The binder covers a stretch of β-strands and neighbouring loops on its target, an FHA domain-containing protein from Variovorax. The binder is a nanobody, with three binding loops called CDR1, CDR2 and CDR3. Every structure and binding outcome here comes from computation, and none is measured.

Target sequence: MTELPTLLIEHPSGFTELHTLRAPTTRVGRARGNDVTLDDARVSREHAVITVDGAFVLIEDLGSRNGVFVNGRKVTIDALASGDVVTIGDSTLRFTSQHTDYSHIEAEPLSSVPGLRFLPDDTRDTEK

Starting nanobody: QVQLQESGGGLVQAGGSLRLSCAASGSLSSIKLTGWYRQAPGKEREQVAGILSNGTTIYADSVKGRFTISRDNDTVYLQMNSLKPEDTAVYYCAAAVSIRNRPPGNWDYWGQGTQVTVSS

This is the structural model for those sequences.
């Protein structure tokens, strides 16, 4: 049985949902007309698009105000591999696929991404 | 307008290597994705490999670890190592200006194809 790729979406509220990528194109943004609606003021109305063409699963930033991040690296366009985490505004979208034959340009460390923070990794805990 | 021309196909024994080239006439500056498809007799055309404008590479499961796609200016290459009889197909170069709102497999530019035959 062939499984379609999925996005596990974690909203800022903590609400999670699973979106199955059934269509060739999945529009992501704050506007209700998108296929994935992110209720988040930091998300542009039409923020990103995910395109599935066989093994090619691509994400493209549609000129958003705050950008699209794949594993902490800001991208204009990138390919998604299973396990990749997309960050849009304060929402995260974890991509899962049965196809894992992607290679990526080495990403910059997350510490170089302005404004990004990780919960519950608080470096103060390791000192204090 | 971009025209694509493949070269480097031919007959090779199993376990051998070939390097395919795809030369572009015209500007590739607006191209977001270039790649290779192949079609074996009696089968549907399938993706082989792709390379994005930012250098990110993508491979089909069947060729992972054996094929390498690369791009140098207006030429895209496919290095094919450890070739198997099931790699026998016509290989097509393709390019897309945009990936949004595009049906699968419907790219903007296609080459004419180059035959690769792998004998046992």
């Amino acid at each position: 049985m062939t499984e379609l790729p999925t996005l596990l979406i974690e909203h800022p509220s903590g609400f999670t949902e699973l979106h199955t990528l059934r269509a060739p194109t999945t529009r992501v943004g704050r506007a209700r007309g998108n296929d994935v609606t992110l209720d988040d003021a930091r998300v542009s109305r039409e923020h990103a698009v995910i395109t599935v063409d066989g093994a090619f699963v691509l994400i493209e930033d549609l000129g958003s105000r705050n950008g699209v991040f794949v594993n902490g690296r800001k991208v204009t366009i990138d390919a998604l591999a299973s396990g990749d985490v997309v960050t849009i505004g304060d929402s995260t979208l974890r991509f899962t696929s049965q196809h894992t034959d992607y290679s990526h340009i080495e990403a910059e460390p997350l510490s170089s991404v302005p404004g990004l923070r990780f919960l519950p990794d608080d470096t103060r805990d390791t000192e204090k | 307008q971009v025209q694509l021309q493949e070269s480097g196909g031919g007959l090779v024994q199993a376990g051998g290597s070939l390097r395919l080239s795809c030369a572009a006439s015209g500007s590739l500056s607006s191209i977001k994705l270039t790649g290779w498809y192949r079609q074996a007799p009696g089968k549907e055309r399938e993706q082989v490999a792709g390379i994005l404008s930012n250098g990110t590479t993508i491979y089909a499961d069947s060729v992972k670890g054996r094929f390498t796609i690369s791009r140098d200016n207006d030429t895209v290459y496919l290095q094919m190592n450890s070739l198997k009889p099931e790699d026998t197909a016509v290989y097509y170069c393709a390019a897309a200006v945009s990936i949004r709102n595009r049906p699968p497999g419907n790219w903007d530019y296609w080459g004419q194809g180059t035959q690769v035959t792998v004998s046992s």

Residues are numbered sequentially along each chain, without an antibody numbering scheme. Changes are always made to the binder, on the working design, which is the best so far. The starting nanobody has no reliable modelled pose.

## Design 1: CDR2 and CDR3

With L52F and N101T, is binding tightened or loosened?

Prediction: Loosened, by the look of it. Neither version settles on the target, so no contacts explain the cost of this larger ring and shorter polar side chain.

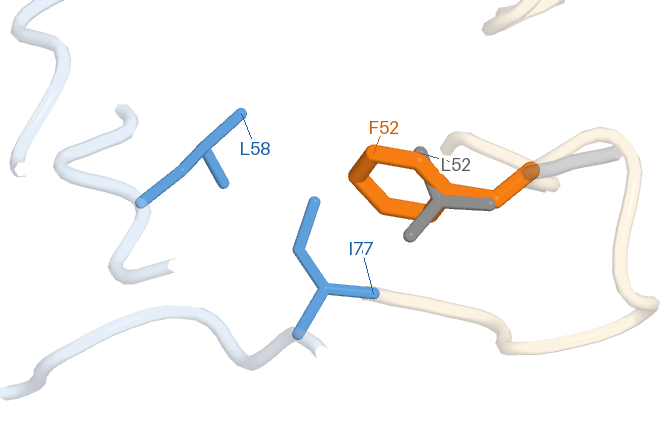
L52F near target Leu58 and Ile77, with the old binder laid onto the new pose, the old side chain gray, the new one orange and target residues blue. In every panel, a dashed line is a polar contact in that particular model; the text goes by what most predictions agree on, which may be fewer bonds.

## Design 2: Positions 59 and 99

Do Y59F in CDR2 and I99V in CDR3 disrupt association with the target?

Prediction: No, association is about the same. A pose does emerge: Val99 lies against target Thr51, Leu58, Glu60 and Ile77, with backbone hydrogen bonds to Thr51 and Glu60, while Phe59 grazes target Tyr102. The working design stays.

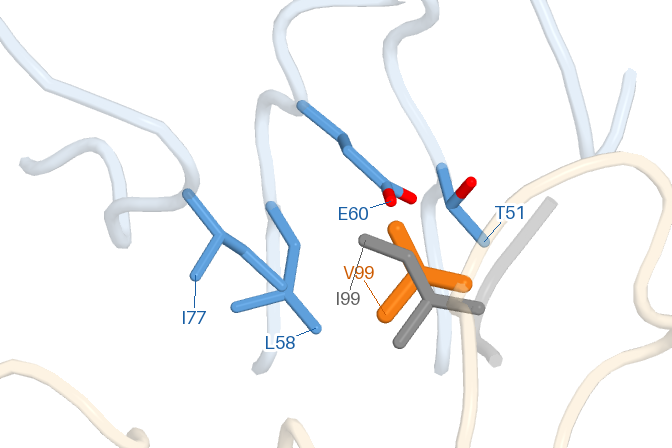
I99V with target Thr51, Leu58, Glu60 and Ile77.

## Design 3: Position 59

What happens to affinity when Y59F is introduced alone?

Prediction: Affinity holds steady. Removing the hydroxyl yields no reliable pose, which suggests that the previous pose needed Val99. The change is dropped.

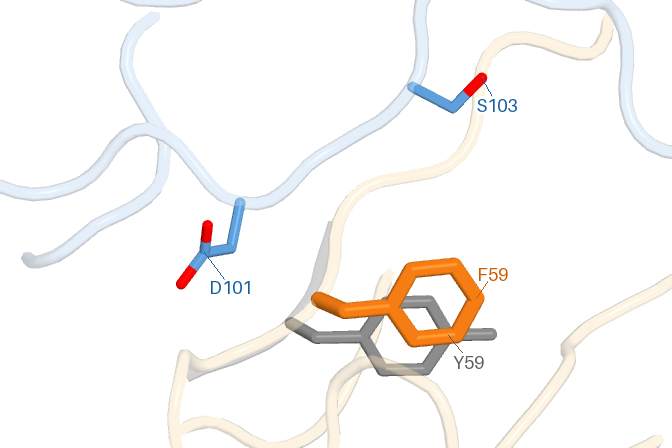
Y59F with target Asp101 and Ser103.

## Design 4: Neighbours in CDR1

Does the K32L, L33I variant bind more tightly or more loosely than the working design?

Prediction: Much more tightly. The previously unplaced binder now docks, with Leu32 against target Glu60 and Ile77, and Ile33 brushing target Leu58. Leucine plausibly suits the hydrophobic Ile77 better than charged lysine does, though the two changes share the credit. Both are kept.

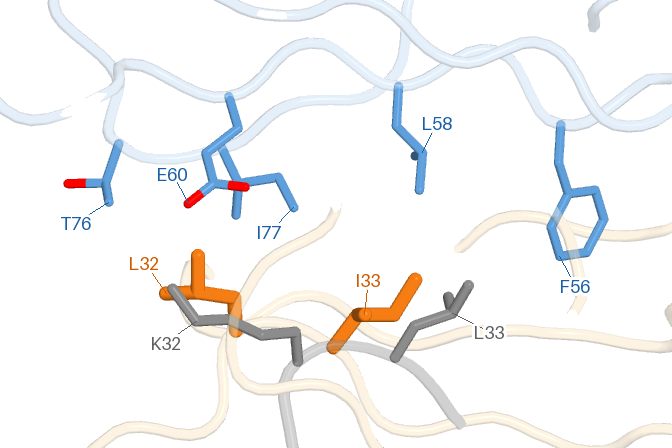
K32L and L33I with target Phe56, Leu58, Glu60, Thr76 and Ile77.

## Design 5: Position 102

True or false: with R102V in CDR3, the binder holds the target less tightly.

Prediction: False; it binds more tightly. Arginine and valine both only skim target Thr25, so direct contacts do not explain the gain. The pose shifts, and binder Ile58 loses touch with target Tyr102. R102V is kept.

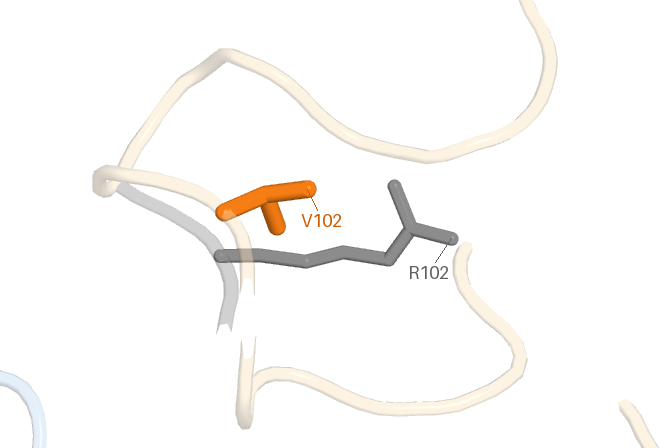
R102V, with the old binder laid onto the new pose and no target residue close enough to draw.

## Design 6: CDR1 and CDR2

Better, worse or tie: which tag fits L32D with Y59I?

Prediction: Worse, by far. Leu32 rests on target Glu60, Thr76 and Ile77. Aspartate keeps the Ile77 contact but puts a negative charge beside Glu60, a likely repulsion. Position 59 also loses its faint touch on target Phe56. The pose shifts, and new contacts from binder Arg100 and Trp107 do not compensate.

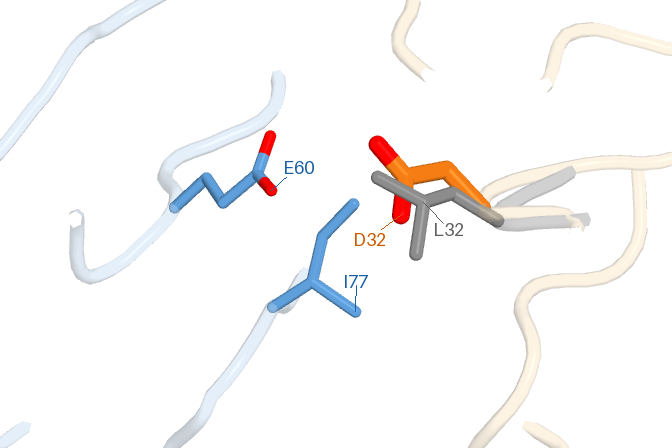
L32D with target Glu60 and Ile77, the old binder laid onto the new pose.

## Design 7: Two isoleucines

With I58K in CDR2 and I99N in CDR3, is binding tightened or loosened?

Prediction: Greatly loosened. Binder Ile58 sits against target Phe56 and Ala79, while Ile99 covers target Val49, Thr51, Leu58 and Glu60. The variant has no dependable pose, probably because charged and polar groups fit these largely hydrophobic spots poorly.

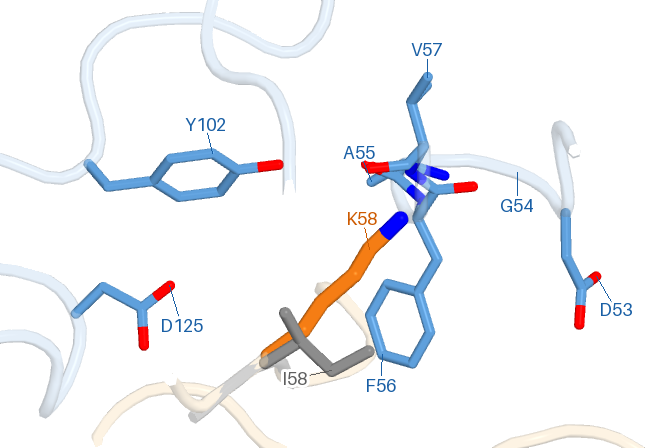
I58K near target Ala55, Phe56 and Tyr102, the variant laid onto the earlier pose.

## Design 8: Position 33

Does I33L, restoring the original CDR1 residue, disrupt association?

Prediction: Yes, association is weakened. Both isomers only graze target Leu58, and binder Gln47 even gains hydrogen bonds to target Asp53, so the contacts offer no explanation. Ile33 stays, perhaps because its branching helps shape the loop.

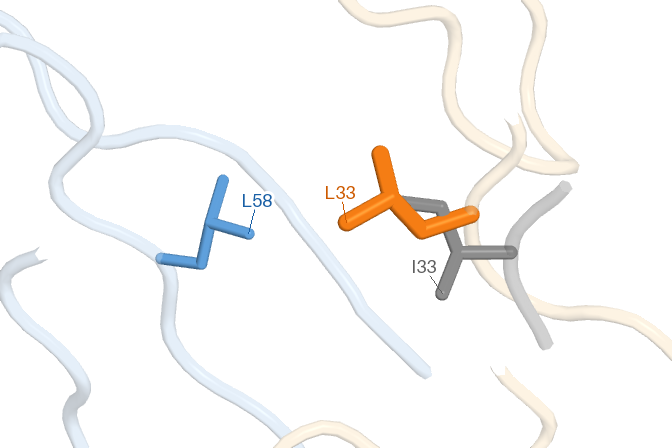
I33L with target Leu58.

## Design 9: Positions 100 and 104

What happens to affinity when R100L and P104G enter CDR3?

Prediction: Affinity rises. Arg100 gives up a salt bridge with target Glu46 and contact with Leu62, while Leu100 settles on target Val49. Pro104 leans on target Pro24 and Asp53; the more flexible Gly104 hydrogen bonds to Asp53 through its backbone.

As the pose shifts, binder Gln47, Ile99 and Pro103 gain contacts, and Leu32 leaves target Thr76. Both changes are kept, their separate contributions unknown.

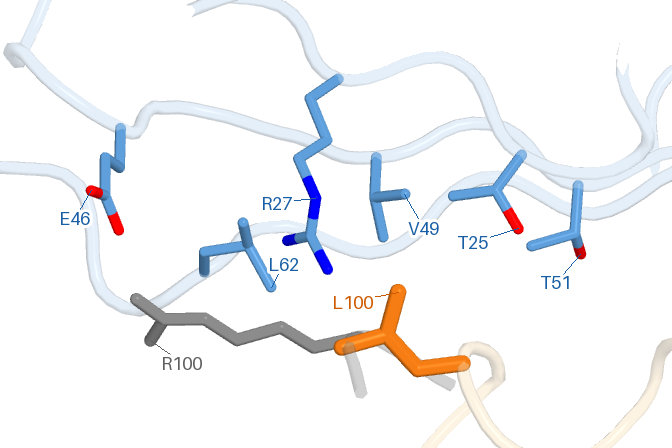
R100L with target Thr25, Arg27, Glu46, Val49, Thr51 and Leu62.

## Design 10: Position 54

Does N54S in CDR2 bind more tightly or more loosely?

Prediction: Far more loosely. Asn54 hydrogen bonds to the backbone of target Ile77. Serine, apparently too short for that, merely brushes target Ile77 and Glu106. Binder Leu52 and Pro103 also lose contact with target Leu58 and Asp53, respectively.

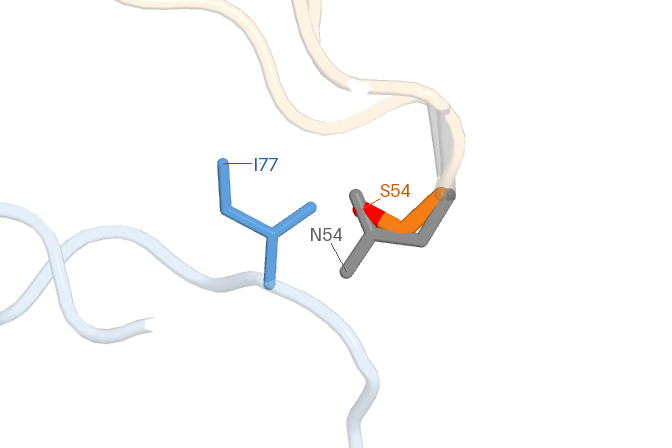
N54S with target Ile77, the old binder laid onto the new pose.

## Design 11: Position 101

True or false: N101A in CDR3 makes binding less tight.

Prediction: False; binding is tighter. Neither residue touches the target consistently, and binder Pro103 loses its contact with target Asp53, so the gain may come from within the loop. N101A is kept.

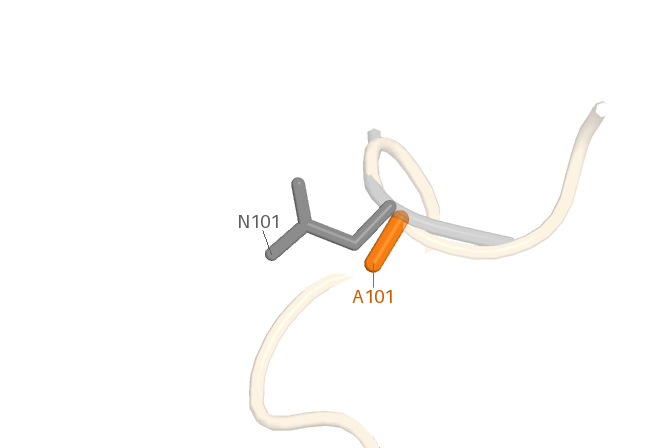
N101A, with no target residue close enough to draw.

## Design 12: Two hydroxyls

Is T57V in CDR2 with S98W in CDR3 better, worse or a tie?

Prediction: Much worse. Thr57 hydrogen bonds to target Ser103, and Ser98 to target Glu60. The changes remove both hydroxyls and add a bulky ring, and the binder no longer docks reliably. Either could be responsible.

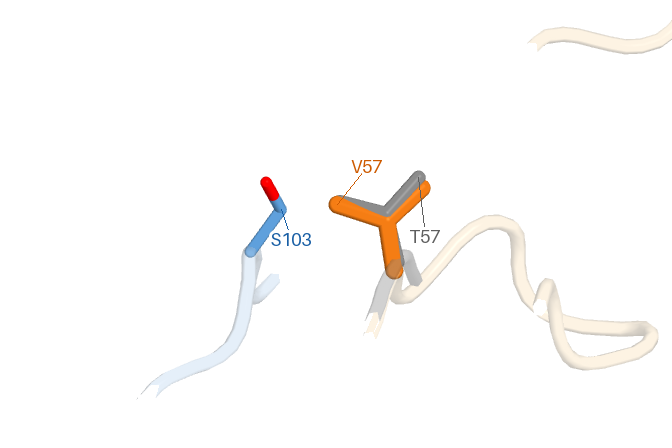
T57V with target Ser103, the variant laid onto the earlier pose.

## Design 13: Positions 97 and 100

With V97L and L100A in CDR3, is binding tightened or loosened?

Prediction: Loosened, it seems. Position 97 loses its light touch on target Glu60, and the pose shifts. Leu100 reaches target Val49, whereas Ala100 only grazes target Thr51, so lost hydrophobic contact is a plausible cause.

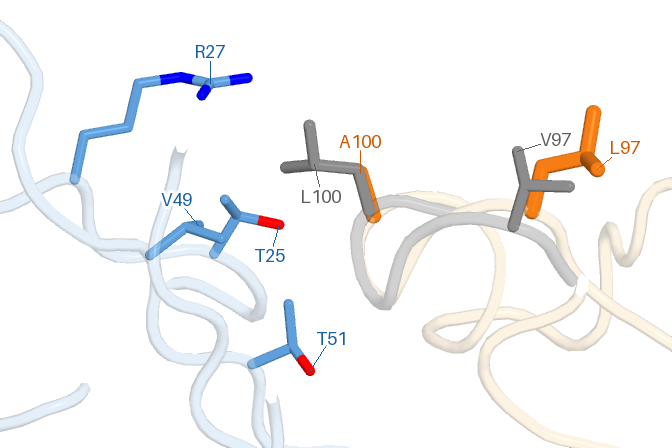
L100A and V97L with target Thr25, Arg27, Val49 and Thr51.

## Design 14: Positions 52 and 99

Do L52Y in CDR2 and I99Q in CDR3 disrupt association?

Prediction: Yes, severely. Leu52 nestles against target Leu58, Ile77, Asp78 and Ala79. Ile99 spans target Val49 to Thr51, Leu58 to Glu60, and Ile77. With larger, more polar replacements, no stable pose remains, suggesting that at least one site needs a compact hydrophobic side chain.

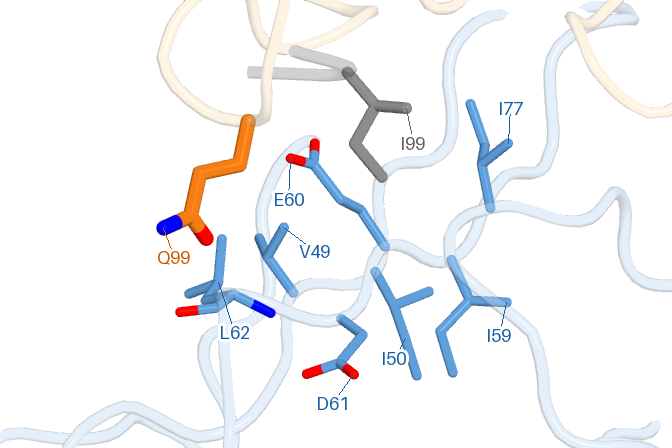
I99Q near target Val49, Ile50, Ile59, Glu60 and Ile77, the variant laid onto the earlier pose.

## Design 15: Lysine at 98

What happens to affinity with S98K in CDR3?

Prediction: Affinity falls sharply. Lysine could in principle pair with target Glu60, serine's hydrogen-bond partner, but the binder loses its defined pose. The long side chain may be hard to accommodate.

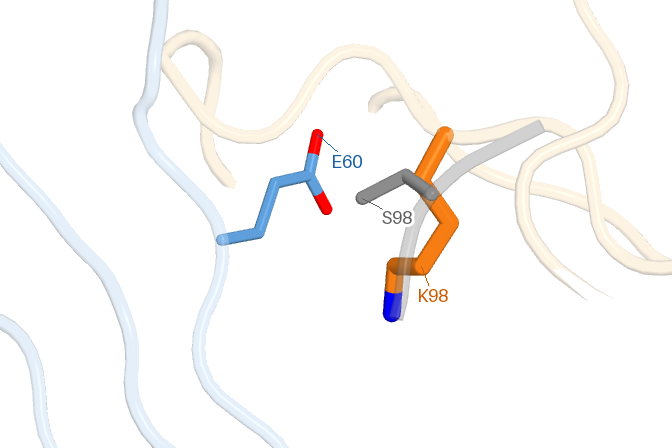
S98K with target Glu60, the variant laid onto the earlier pose.

## Design 16: Arginine at 98

Does S98R bind more tightly or more loosely?

Prediction: More loosely. Arginine turns the hydrogen bond with target Glu60 into a salt bridge, and binder Leu100 gains contact with target Thr25. A close fit for serine seems to matter more here than opposite charge, so Ser98 stays.

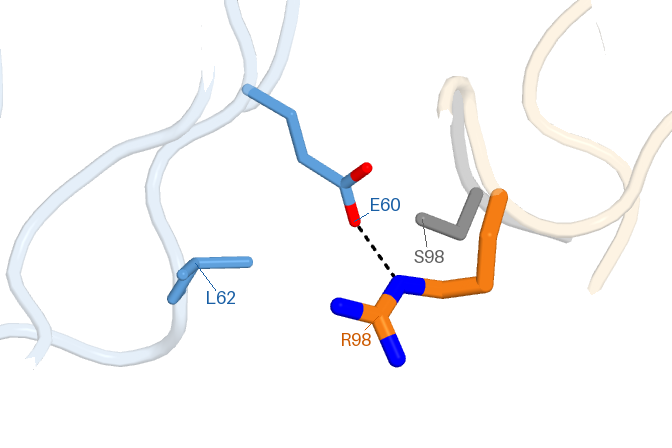
S98R with target Glu60 and Leu62.

## Design 17: Positions 52 and 98

True or false: L52N with S98T binds less tightly than the working design.

Prediction: True, much less tightly, with no dependable pose. Asparagine brings a polar amide to leucine's site by target Leu58 and Ile77. Threonine keeps a hydroxyl for target Glu60 but adds a methyl branch. Either could spoil the fit.

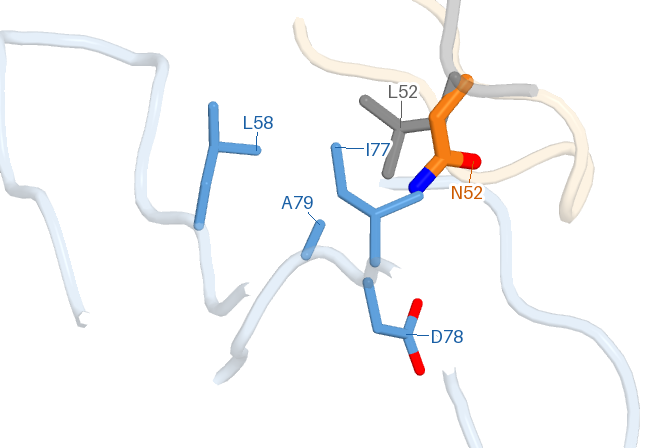
L52N with target Leu58, Ile77, Asp78 and Ala79, the variant laid onto the earlier pose.

## What the target wants

The best overall is design 11, carrying K32L, L33I, R100L, N101A, R102V and P104G. Its modelled interface is well defined, and it is predicted to bind far better than the start.

Final nanobody: QVQLQESGGGLVQAGGSLRLSCAASGSLSSILITGWYRQAPGKEREQVAGILSNGTTIYADSVKGRFTISRDNDTVYLQMNSLKPEDTAVYYCAAAVSILAVPGGNWDYWGQGTQVTVSS

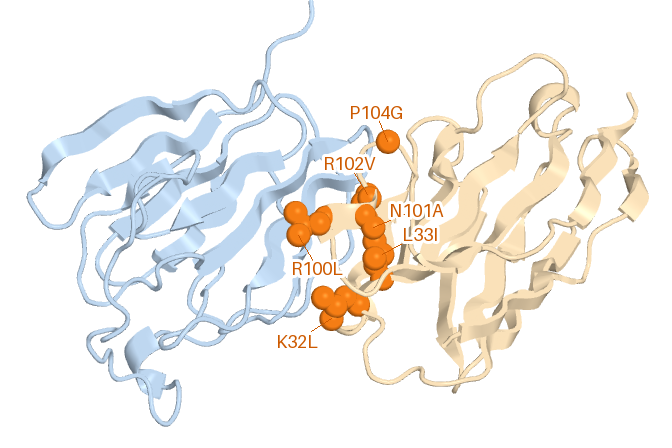
The final complex, with the target pale blue, the binder pale orange and side chains that differ from the start as orange spheres.

The predictions favor hydrophobic cover for the target's strands. Binder Ile99 makes the broadest contact, with Leu32 and Leu52 meeting target Ile77, and Leu100 meeting target Val49. Binder Ile58 and Val102 end up against target Phe56, as do framework Tyr37 and Trp107. Ile33 and Ala101 are preferred despite little direct contact.

They also favor precisely placed polar partners: binder Asn54 for the backbone of target Ile77, Ser98 and the Ile99 backbone for target Glu60, and Gln47 and the Gly104 backbone for target Asp53. Binder Thr57 and Lys64 add links to target Ser103 and Asp101, though neither is tested alone.

The clearest things to avoid are shortening Asn54 to serine and putting a long, positive side chain at binder position 98. Paired changes also argue against a negative charge at 32, polar or charged residues at 58 and 99, and aromatic or polar replacements for Leu52.